# Nanobody recognition of excinuclease ABC subunit C

The target is excinuclease ABC subunit C from Alphaproteobacteria.

Target sequence: MPAKAGIALGISYPLVMGGWTYILTNKPRGVLYIGVTSNIAARIAQHRSGTGSAFCRRYGLNRLVLVESHAEILSAIAREKALKAWKRDWKIRLIERNNPDWTDLFERLL

Starting nanobody, numbered sequentially along the chain: QVQLQESGGGLVQAGGSLRLSCAASGTFIRFYIAGWYRQAPGKERELVASIAVVGRTKYADSVKGRFTISRDNAKNTVYLQMNSLKPEDTAVYYCAVRPVGKVSPSDEFTYWGQGTQVTVSS

Backbone model:
């Protein structure tokens, strides 16, 4: 269903390729940064090289502790907005549900 | 609901080549670590090759230099090119995927295809 809209409206096909919502931290239960991207590996590499976000660079947020894939980029954006409104303890529980040891997931992308 | 469908199996003579395909539906294959497994009669299922989200590959020692895993994200398909086939490669070959975001000792989130038979005659 998604391919037709991109062609008909001149929308680039990244919208039909979906997106990722993610959380970076500096350490287990540390400072949390929530982001969204269409290209998770490239975006996390930017963060890790210090060119992703001033906030992430300032606080050393380069450990990827949560990733969620979405068939539509708009769904990933909606999820990012929802997570930003969550209480900190709720975000921590979400991370620990699927990644109890706060393992850096970047290597699993490679 | 992730669905995986293998194709491209068959009967081939030793020294021959075969290309397996795994078409994904219900998701985008680029979100997963993908792998090919095989199971010969009376043996446990074994990992043959895997490909990560970025594209790093890993191979079982028994197939290194002969088999190549690849992925075409635009076609939502994973491939296994099998060259220099041996009778020992005879097995049912399965495509499987694993999500990146779940860290678990058990492989509970791995989705599997139905399998395709590869038979290598001497």

All structures and changes in binding described here are computed predictions, unconfirmed by measurement.

## 1. Position 103

Changing the binder's valine 103 to isoleucine lowers predicted affinity. In CDR3, Val103 forms a main-chain hydrogen bond with the target's Asn98 and rests against Asn99. The variant cannot be placed reliably, so crowding by the extra carbon is only a possible explanation.

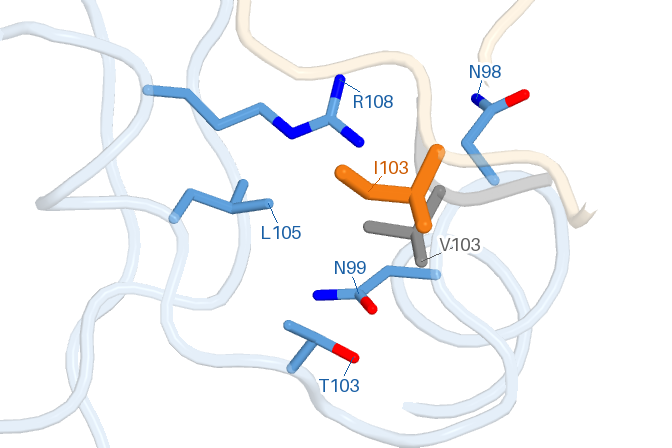
Valine 103 to isoleucine near target Asn98 and Asn99, with the old side chain gray, the new one orange and target residues blue. These views use one predicted model apiece and draw its polar contacts as dashes; some don't hold up in repeat predictions, and the text doesn't count them.

## 2. Position 28

Phenylalanine 28 to leucine leaves predicted affinity about the same, and the parent sequence stays. This CDR1 residue loses the target's Met17 but keeps Ala71, which the binder's Phe31 now also reaches. An aromatic ring seems dispensable here.

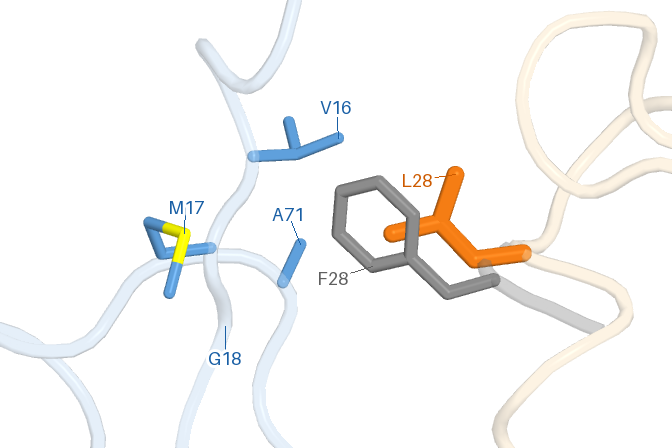
Phenylalanine 28 to leucine, with target Met17 and Ala71.

## 3. Position 101

Glycine 101 to alanine ranks worse. The CDR3 glycine only grazes the target's Val67, Asn98 and Leu105, and the variant has no dependable bound structure. Glycine may allow a backbone shape or close approach that even a methyl group hinders.

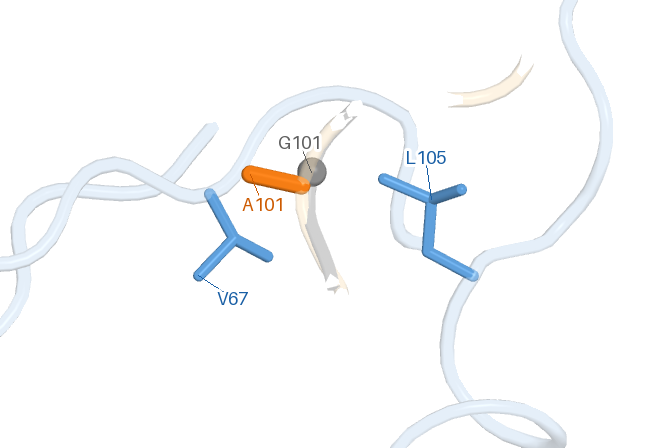
Glycine 101 to alanine, with target Val67 and Leu105.

## 4. Position 98

Arginine 98 to glutamine brings a large predicted gain and is carried forward. The CDR3 arginine holds a positive charge near the target's Arg108, whereas neutral glutamine merely brushes it. Relief of repulsion is the likely cause. The binder also gains contacts elsewhere: Ile33 meets Arg108, Phe31 reaches Ala71, and Arg56 forms a salt bridge with Glu107.

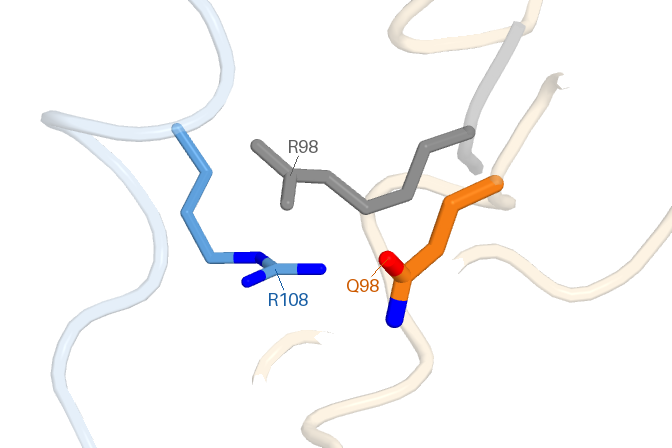
Arginine 98 to glutamine beside target Arg108.

## 5. Positions 54 and 100

With valine 54 to alanine and valine 100 to proline, the modelled interaction gets stronger, and both substitutions enter the parent sequence. In CDR2, Ala54 stops packing against the target's Leu109 but retains its main-chain hydrogen bond to it and its contact with Leu110.

In CDR3, Pro100 trades packing against the target's Arg108 for Trp20, keeping Val67, Leu109 and a backbone hydrogen bond to Arg108. Its ring may fit this nonpolar patch while stiffening the loop, although the substitutions' separate contributions are unknown.

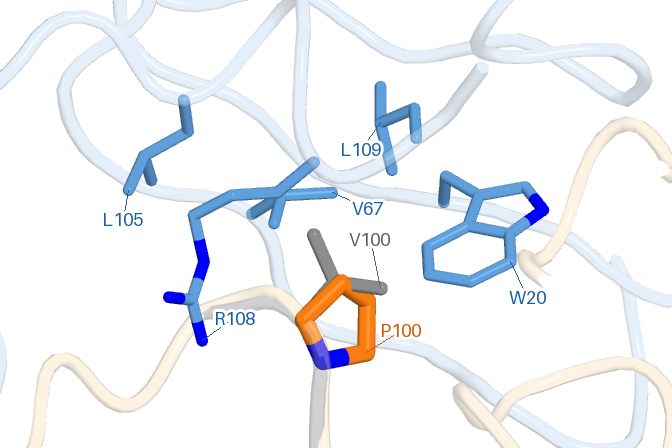
Valine 100 to proline among target Trp20, Val67, Arg108 and Leu109.

## 6. Positions 101 and 102

Glycine 101 to alanine with lysine 102 to aspartate ranks far worse. In the parent sequence, the backbone of Lys102 hydrogen-bonds to the target's Arg108; the variant yields no trustworthy arrangement. Ala101 is already unfavorable alone, so the effect of reversing the charge remains unclear.

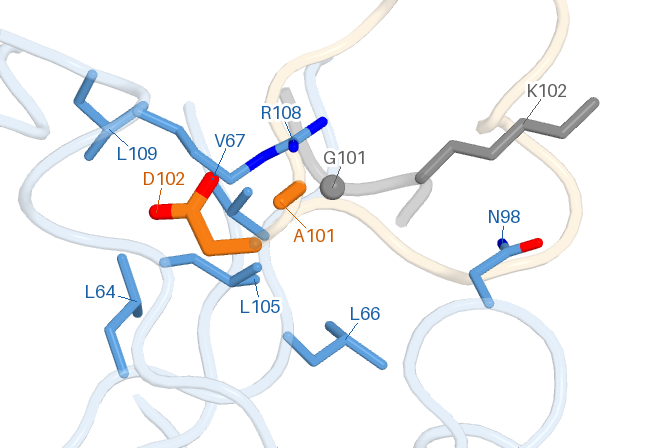
Glycine 101 to alanine and lysine 102 to aspartate, overlaid on the parent pose near target Val67, Leu105 and Arg108.

## 7. Positions 52 and 100

Alanine 52 to phenylalanine and proline 100 to phenylalanine make a much poorer predicted binder. Yet Phe52, in CDR2, adds the target's Arg108 to its Leu110 contact, and Phe100 adds packing against Leu105 and Arg108. The binder's Gln98 gains a hydrogen bond to Arg108, while Phe31 loses Ala71. These contacts do not explain the loss; the bulky rings may strain the fit.

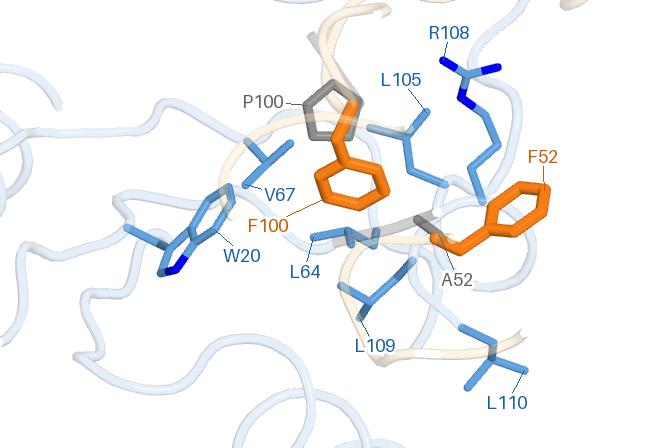
Alanine 52 and proline 100 each to phenylalanine, with target Trp20, Leu105, Arg108 and Leu110.

## 8. Positions 33 and 54

Predicted affinity falls sharply with isoleucine 33 to threonine and alanine 54 to tryptophan. In the parent sequence, Ile33 of CDR1 skims the target's Arg108, and Ala54 lies against Leu110 while hydrogen-bonding to the Leu109 backbone. The variant's placement is uncertain. Tryptophan may be too large for so close an approach, but threonine could also contribute.

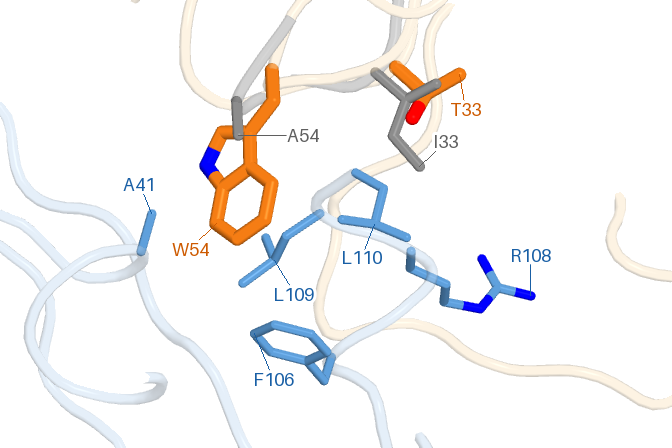
Isoleucine 33 to threonine and alanine 54 to tryptophan, with target Arg108, Leu109 and Leu110.

## 9. Positions 28 and 100

A large predicted loss follows phenylalanine 28 to threonine and proline 100 to serine. Thr28 lets go of the target's Ala71. Ser100 only brushes Trp20, Val67 and Leu109 and lacks the hydrogen bond to Arg108. Although the binder's Phe31 picks up Gly18, small polar residues seem poor replacements for this nonpolar packing.

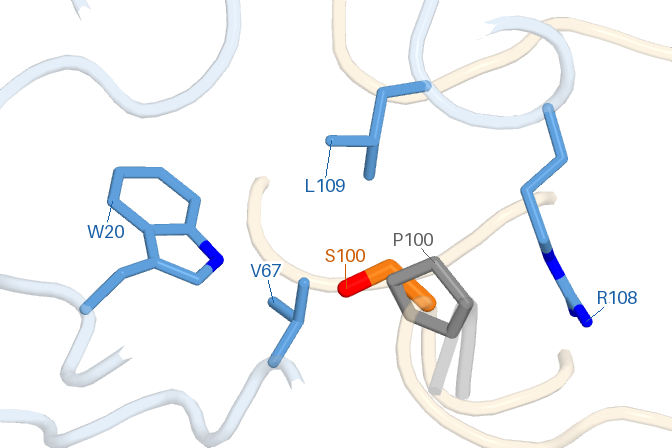
Proline 100 to serine, with target Trp20, Val67, Arg108 and Leu109.

## 10. Positions 100 and 101

The modelled interaction gets much weaker with proline 100 to alanine and glycine 101 to alanine. Of proline's contacts, Ala100 retains only a faint one with the target's Leu109. The binder's Ala101 now meets Val67 and its Val103 meets Leu105, apparently without compensating. Both substitutions also change the backbone shapes the loop prefers.

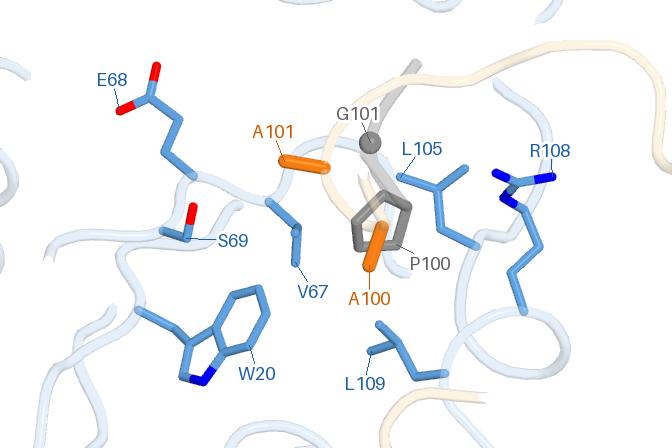
Proline 100 and glycine 101 each to alanine, with target Trp20, Val67, Leu105 and Leu109.

## 11. Position 52

Alanine 52 to aspartate ranks far worse. Alanine sits against the target's Leu110, while the variant has no reliable binding mode. A carboxylate pressed against leucine would shed water without gaining a polar partner, a plausible reason for the loss.

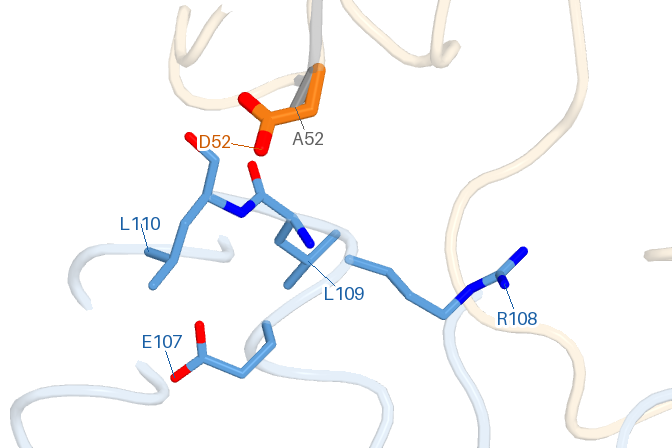
Alanine 52 to aspartate, overlaid on the parent pose near target Glu107, Arg108 and Leu110.

## 12. Positions 30 and 99

Arginine 30 to lysine with proline 99 to aspartate produces no clear predicted change and is not retained. In CDR1, Arg30 lightly touches the target's Met17, Gly18 and Trp20; lysine grazes only Gly18. In CDR3, Asp99 gains a backbone hydrogen bond to Arg108, which proline only skims, and the binder's Lys102 reaches Asn98. Either both positions are tolerant or their effects cancel.

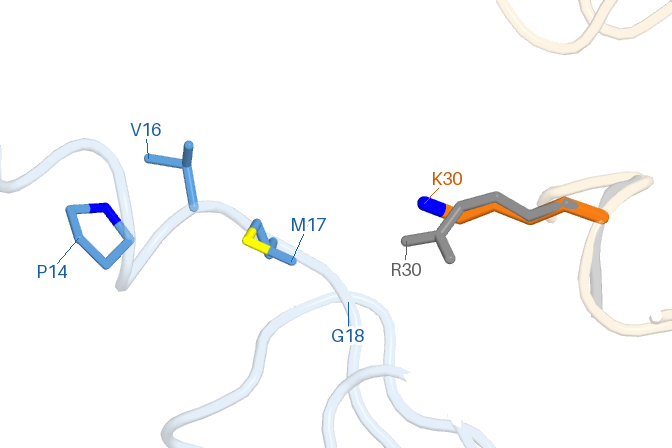
Arginine 30 to lysine near target Val16, Met17 and Gly18.

## 13. Positions 101 and 103

Glycine 101 to asparagine and valine 103 to threonine give a poorer predicted binder. Asn101 settles against the target's Val67, and Thr103 keeps valine's contacts while adding a hydrogen bond to the Asn98 backbone. The added contacts leave the loss unexplained, though it fits a preference for glycine at 101.

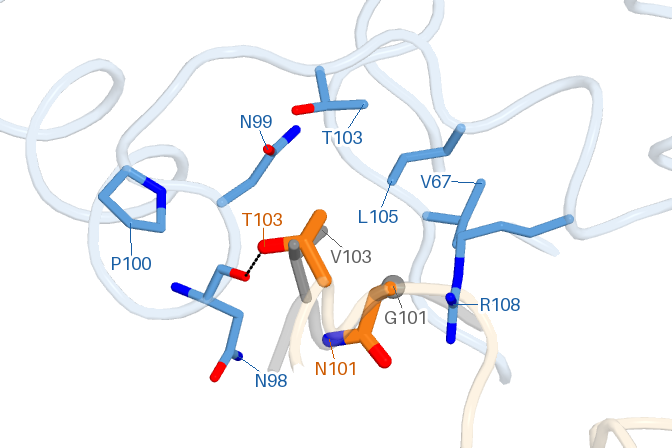
Glycine 101 to asparagine and valine 103 to threonine, with target Val67, Asn98 and Asn99.

## 14. Positions 28 and 52

Predicted affinity rises with phenylalanine 28 to isoleucine and alanine 52 to leucine, and this variant becomes the parent sequence. Ile28 keeps the target's Ala71, while Leu52 reaches Arg108 as well as Leu110.

The main-chain pairing of CDR2 also shifts: Val53 hydrogen-bonds to the target's Arg108 instead of Leu109, and Ala54 gains a bond to Leu110. In CDR3, Lys102 picks up Asn98. Leucine may fill space that alanine leaves open, but neither substitution is tested alone.

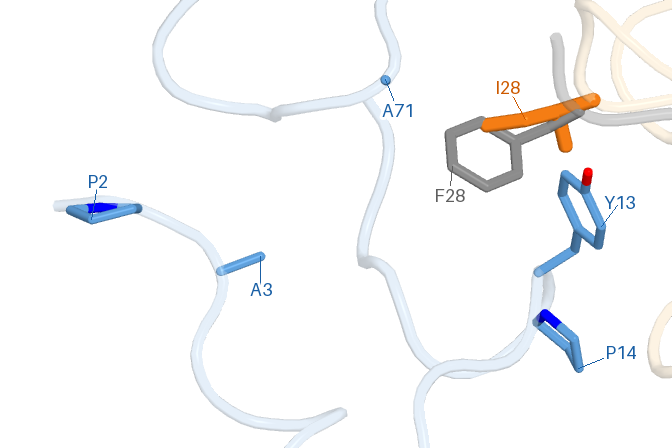
Phenylalanine 28 to isoleucine, with target Tyr13, Pro14 and Ala71.

## 15. Positions 31 and 101

Phenylalanine 31 to asparagine with glycine 101 to aspartate causes a large predicted loss. In CDR1, Phe31 covers the target's Trp20, Ser69, His70 and Ala71, a surface that small, polar asparagine probably cannot match. Aspartate also introduces charge near the target's Val67 and Leu105. The variant cannot be positioned with confidence, and either substitution could be responsible.

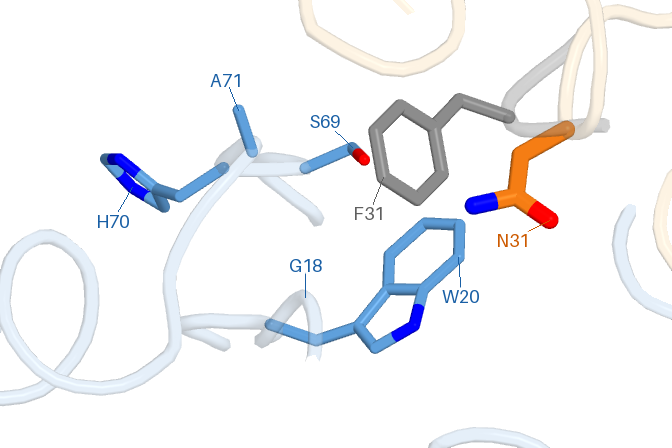
Phenylalanine 31 to asparagine, with target Trp20, Ser69, His70 and Ala71.

## 16. Positions 33 and 102

The variant with isoleucine 33 to aspartate and lysine 102 to tyrosine ranks far worse. The binder adopts a different pose, and both positions leave the target's Arg108. Asp33 instead meets Ile11 and hydrogen-bonds to Tyr13; Tyr102 lies against Val36, Ile73 and Ile77 and hydrogen-bonds to Thr37 and Ser38. These contacts apparently cannot replace the original interface.

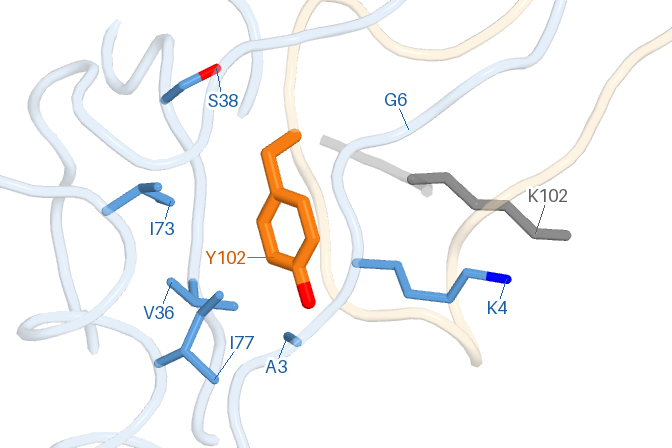
Lysine 102 to tyrosine near target Val36, Ser38, Ile73 and Ile77, with the parent binder overlaid on the new pose.

## 17. Positions 30 and 31

Arginine 30 to tyrosine and phenylalanine 31 to tyrosine greatly weaken the modelled interaction. No credible complex emerges. The pair removes the arginine that hydrogen-bonds to the target's Val16 backbone and adds a hydroxyl to the ring beside Trp20 and His70. Either the lost bond or a poorly accommodated hydroxyl might matter.

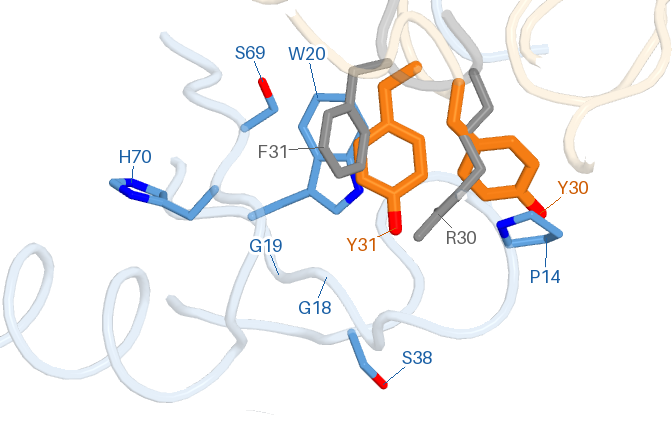
Arginine 30 and phenylalanine 31 each to tyrosine, overlaid on the parent pose near target Gly18, Trp20, Ser69 and His70.

## 18. Positions 52 and 100

Reverting leucine 52 to alanine and proline 100 to valine makes predicted affinity fall steeply. Ala52 loses the target's Arg108, and Val100 loses Trp20. The binder's Val53 and Ala54 give up their main-chain bonds to Arg108 and Leu110, respectively, and Val53 no longer rests on Leu109. Despite a new backbone bond from the binder's Pro99 to Arg108, the pattern suggests that Leu52 helps seat CDR2.

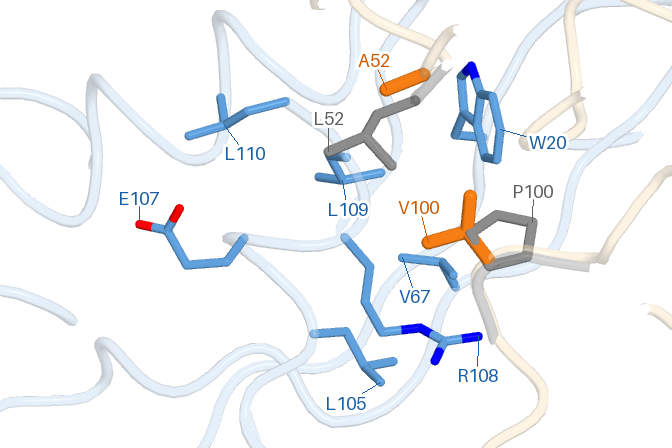
Leucine 52 to alanine and proline 100 to valine, with target Trp20, Arg108, Leu109 and Leu110.

## 19. Positions 58 and 100

Lysine 58 to asparagine with proline 100 to valine ranks worse. Neither residue at 58, in CDR2, holds a lasting contact with the target. Val100 keeps the target's Val67 and the hydrogen bond to Arg108 but loses Trp20 and Leu109, making it the likelier cause. The loss is smaller than in variant 18, consistent with a benefit from retaining Leu52.

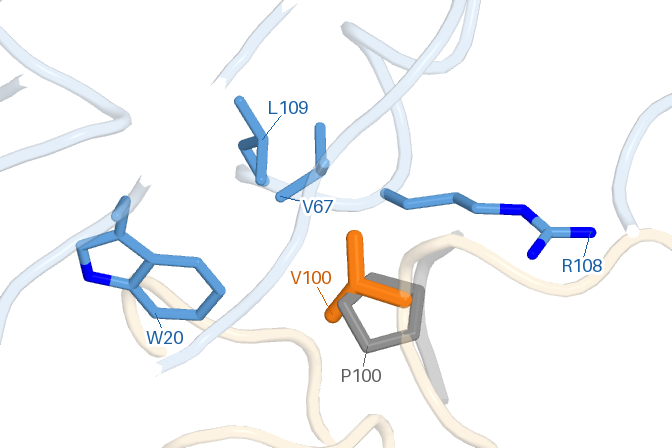
Proline 100 to valine among target Trp20, Val67, Arg108 and Leu109.

## What the target favors

The best design is variant 14, which ranks far better than the start and has a confidently predicted interface. It carries phenylalanine 28 to isoleucine, alanine 52 to leucine, valine 54 to alanine, arginine 98 to glutamine and valine 100 to proline.

Final sequence: QVQLQESGGGLVQAGGSLRLSCAASGTIIRFYIAGWYRQAPGKERELVASILVAGRTKYADSVKGRFTISRDNAKNTVYLQMNSLKPEDTAVYYCAVQPPGKVSPSDEFTYWGQGTQVTVSS

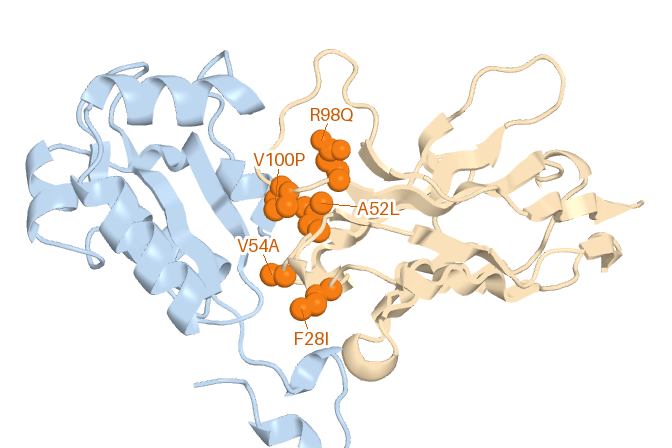
The final complex, with the target pale blue, the binder pale orange and side chains that differ from the start as orange spheres.

The predictions favor a binder that grips the target's Arg108, Leu109 and Leu110. Binder residues 53 to 56 hydrogen-bond to this main chain, with nonpolar Leu52 and small Ala54 alongside. Near Arg108, the binder is best served by neutral glutamine at 98, the clearest single gain, with Ile33 providing packing.

In CDR3, the preferred pattern is Pro100 against the target's Trp20, Val67 and Leu109, followed by Gly101, then Lys102 and Val103 at Asn98 and Asn99. In CDR1, it is Phe31 across the target's Trp20 and residues 69 to 71, with a hydrophobic residue at 28 against Ala71.

The predictions disfavor arginine at binder position 98, aspartate at 52, isoleucine at 103 and every tested replacement of Gly101. Paired substitutions also caution, less conclusively, against aromatic bulk at 52, 54 or 100, small residues at 100, and polar ones at 28, 31 or 33.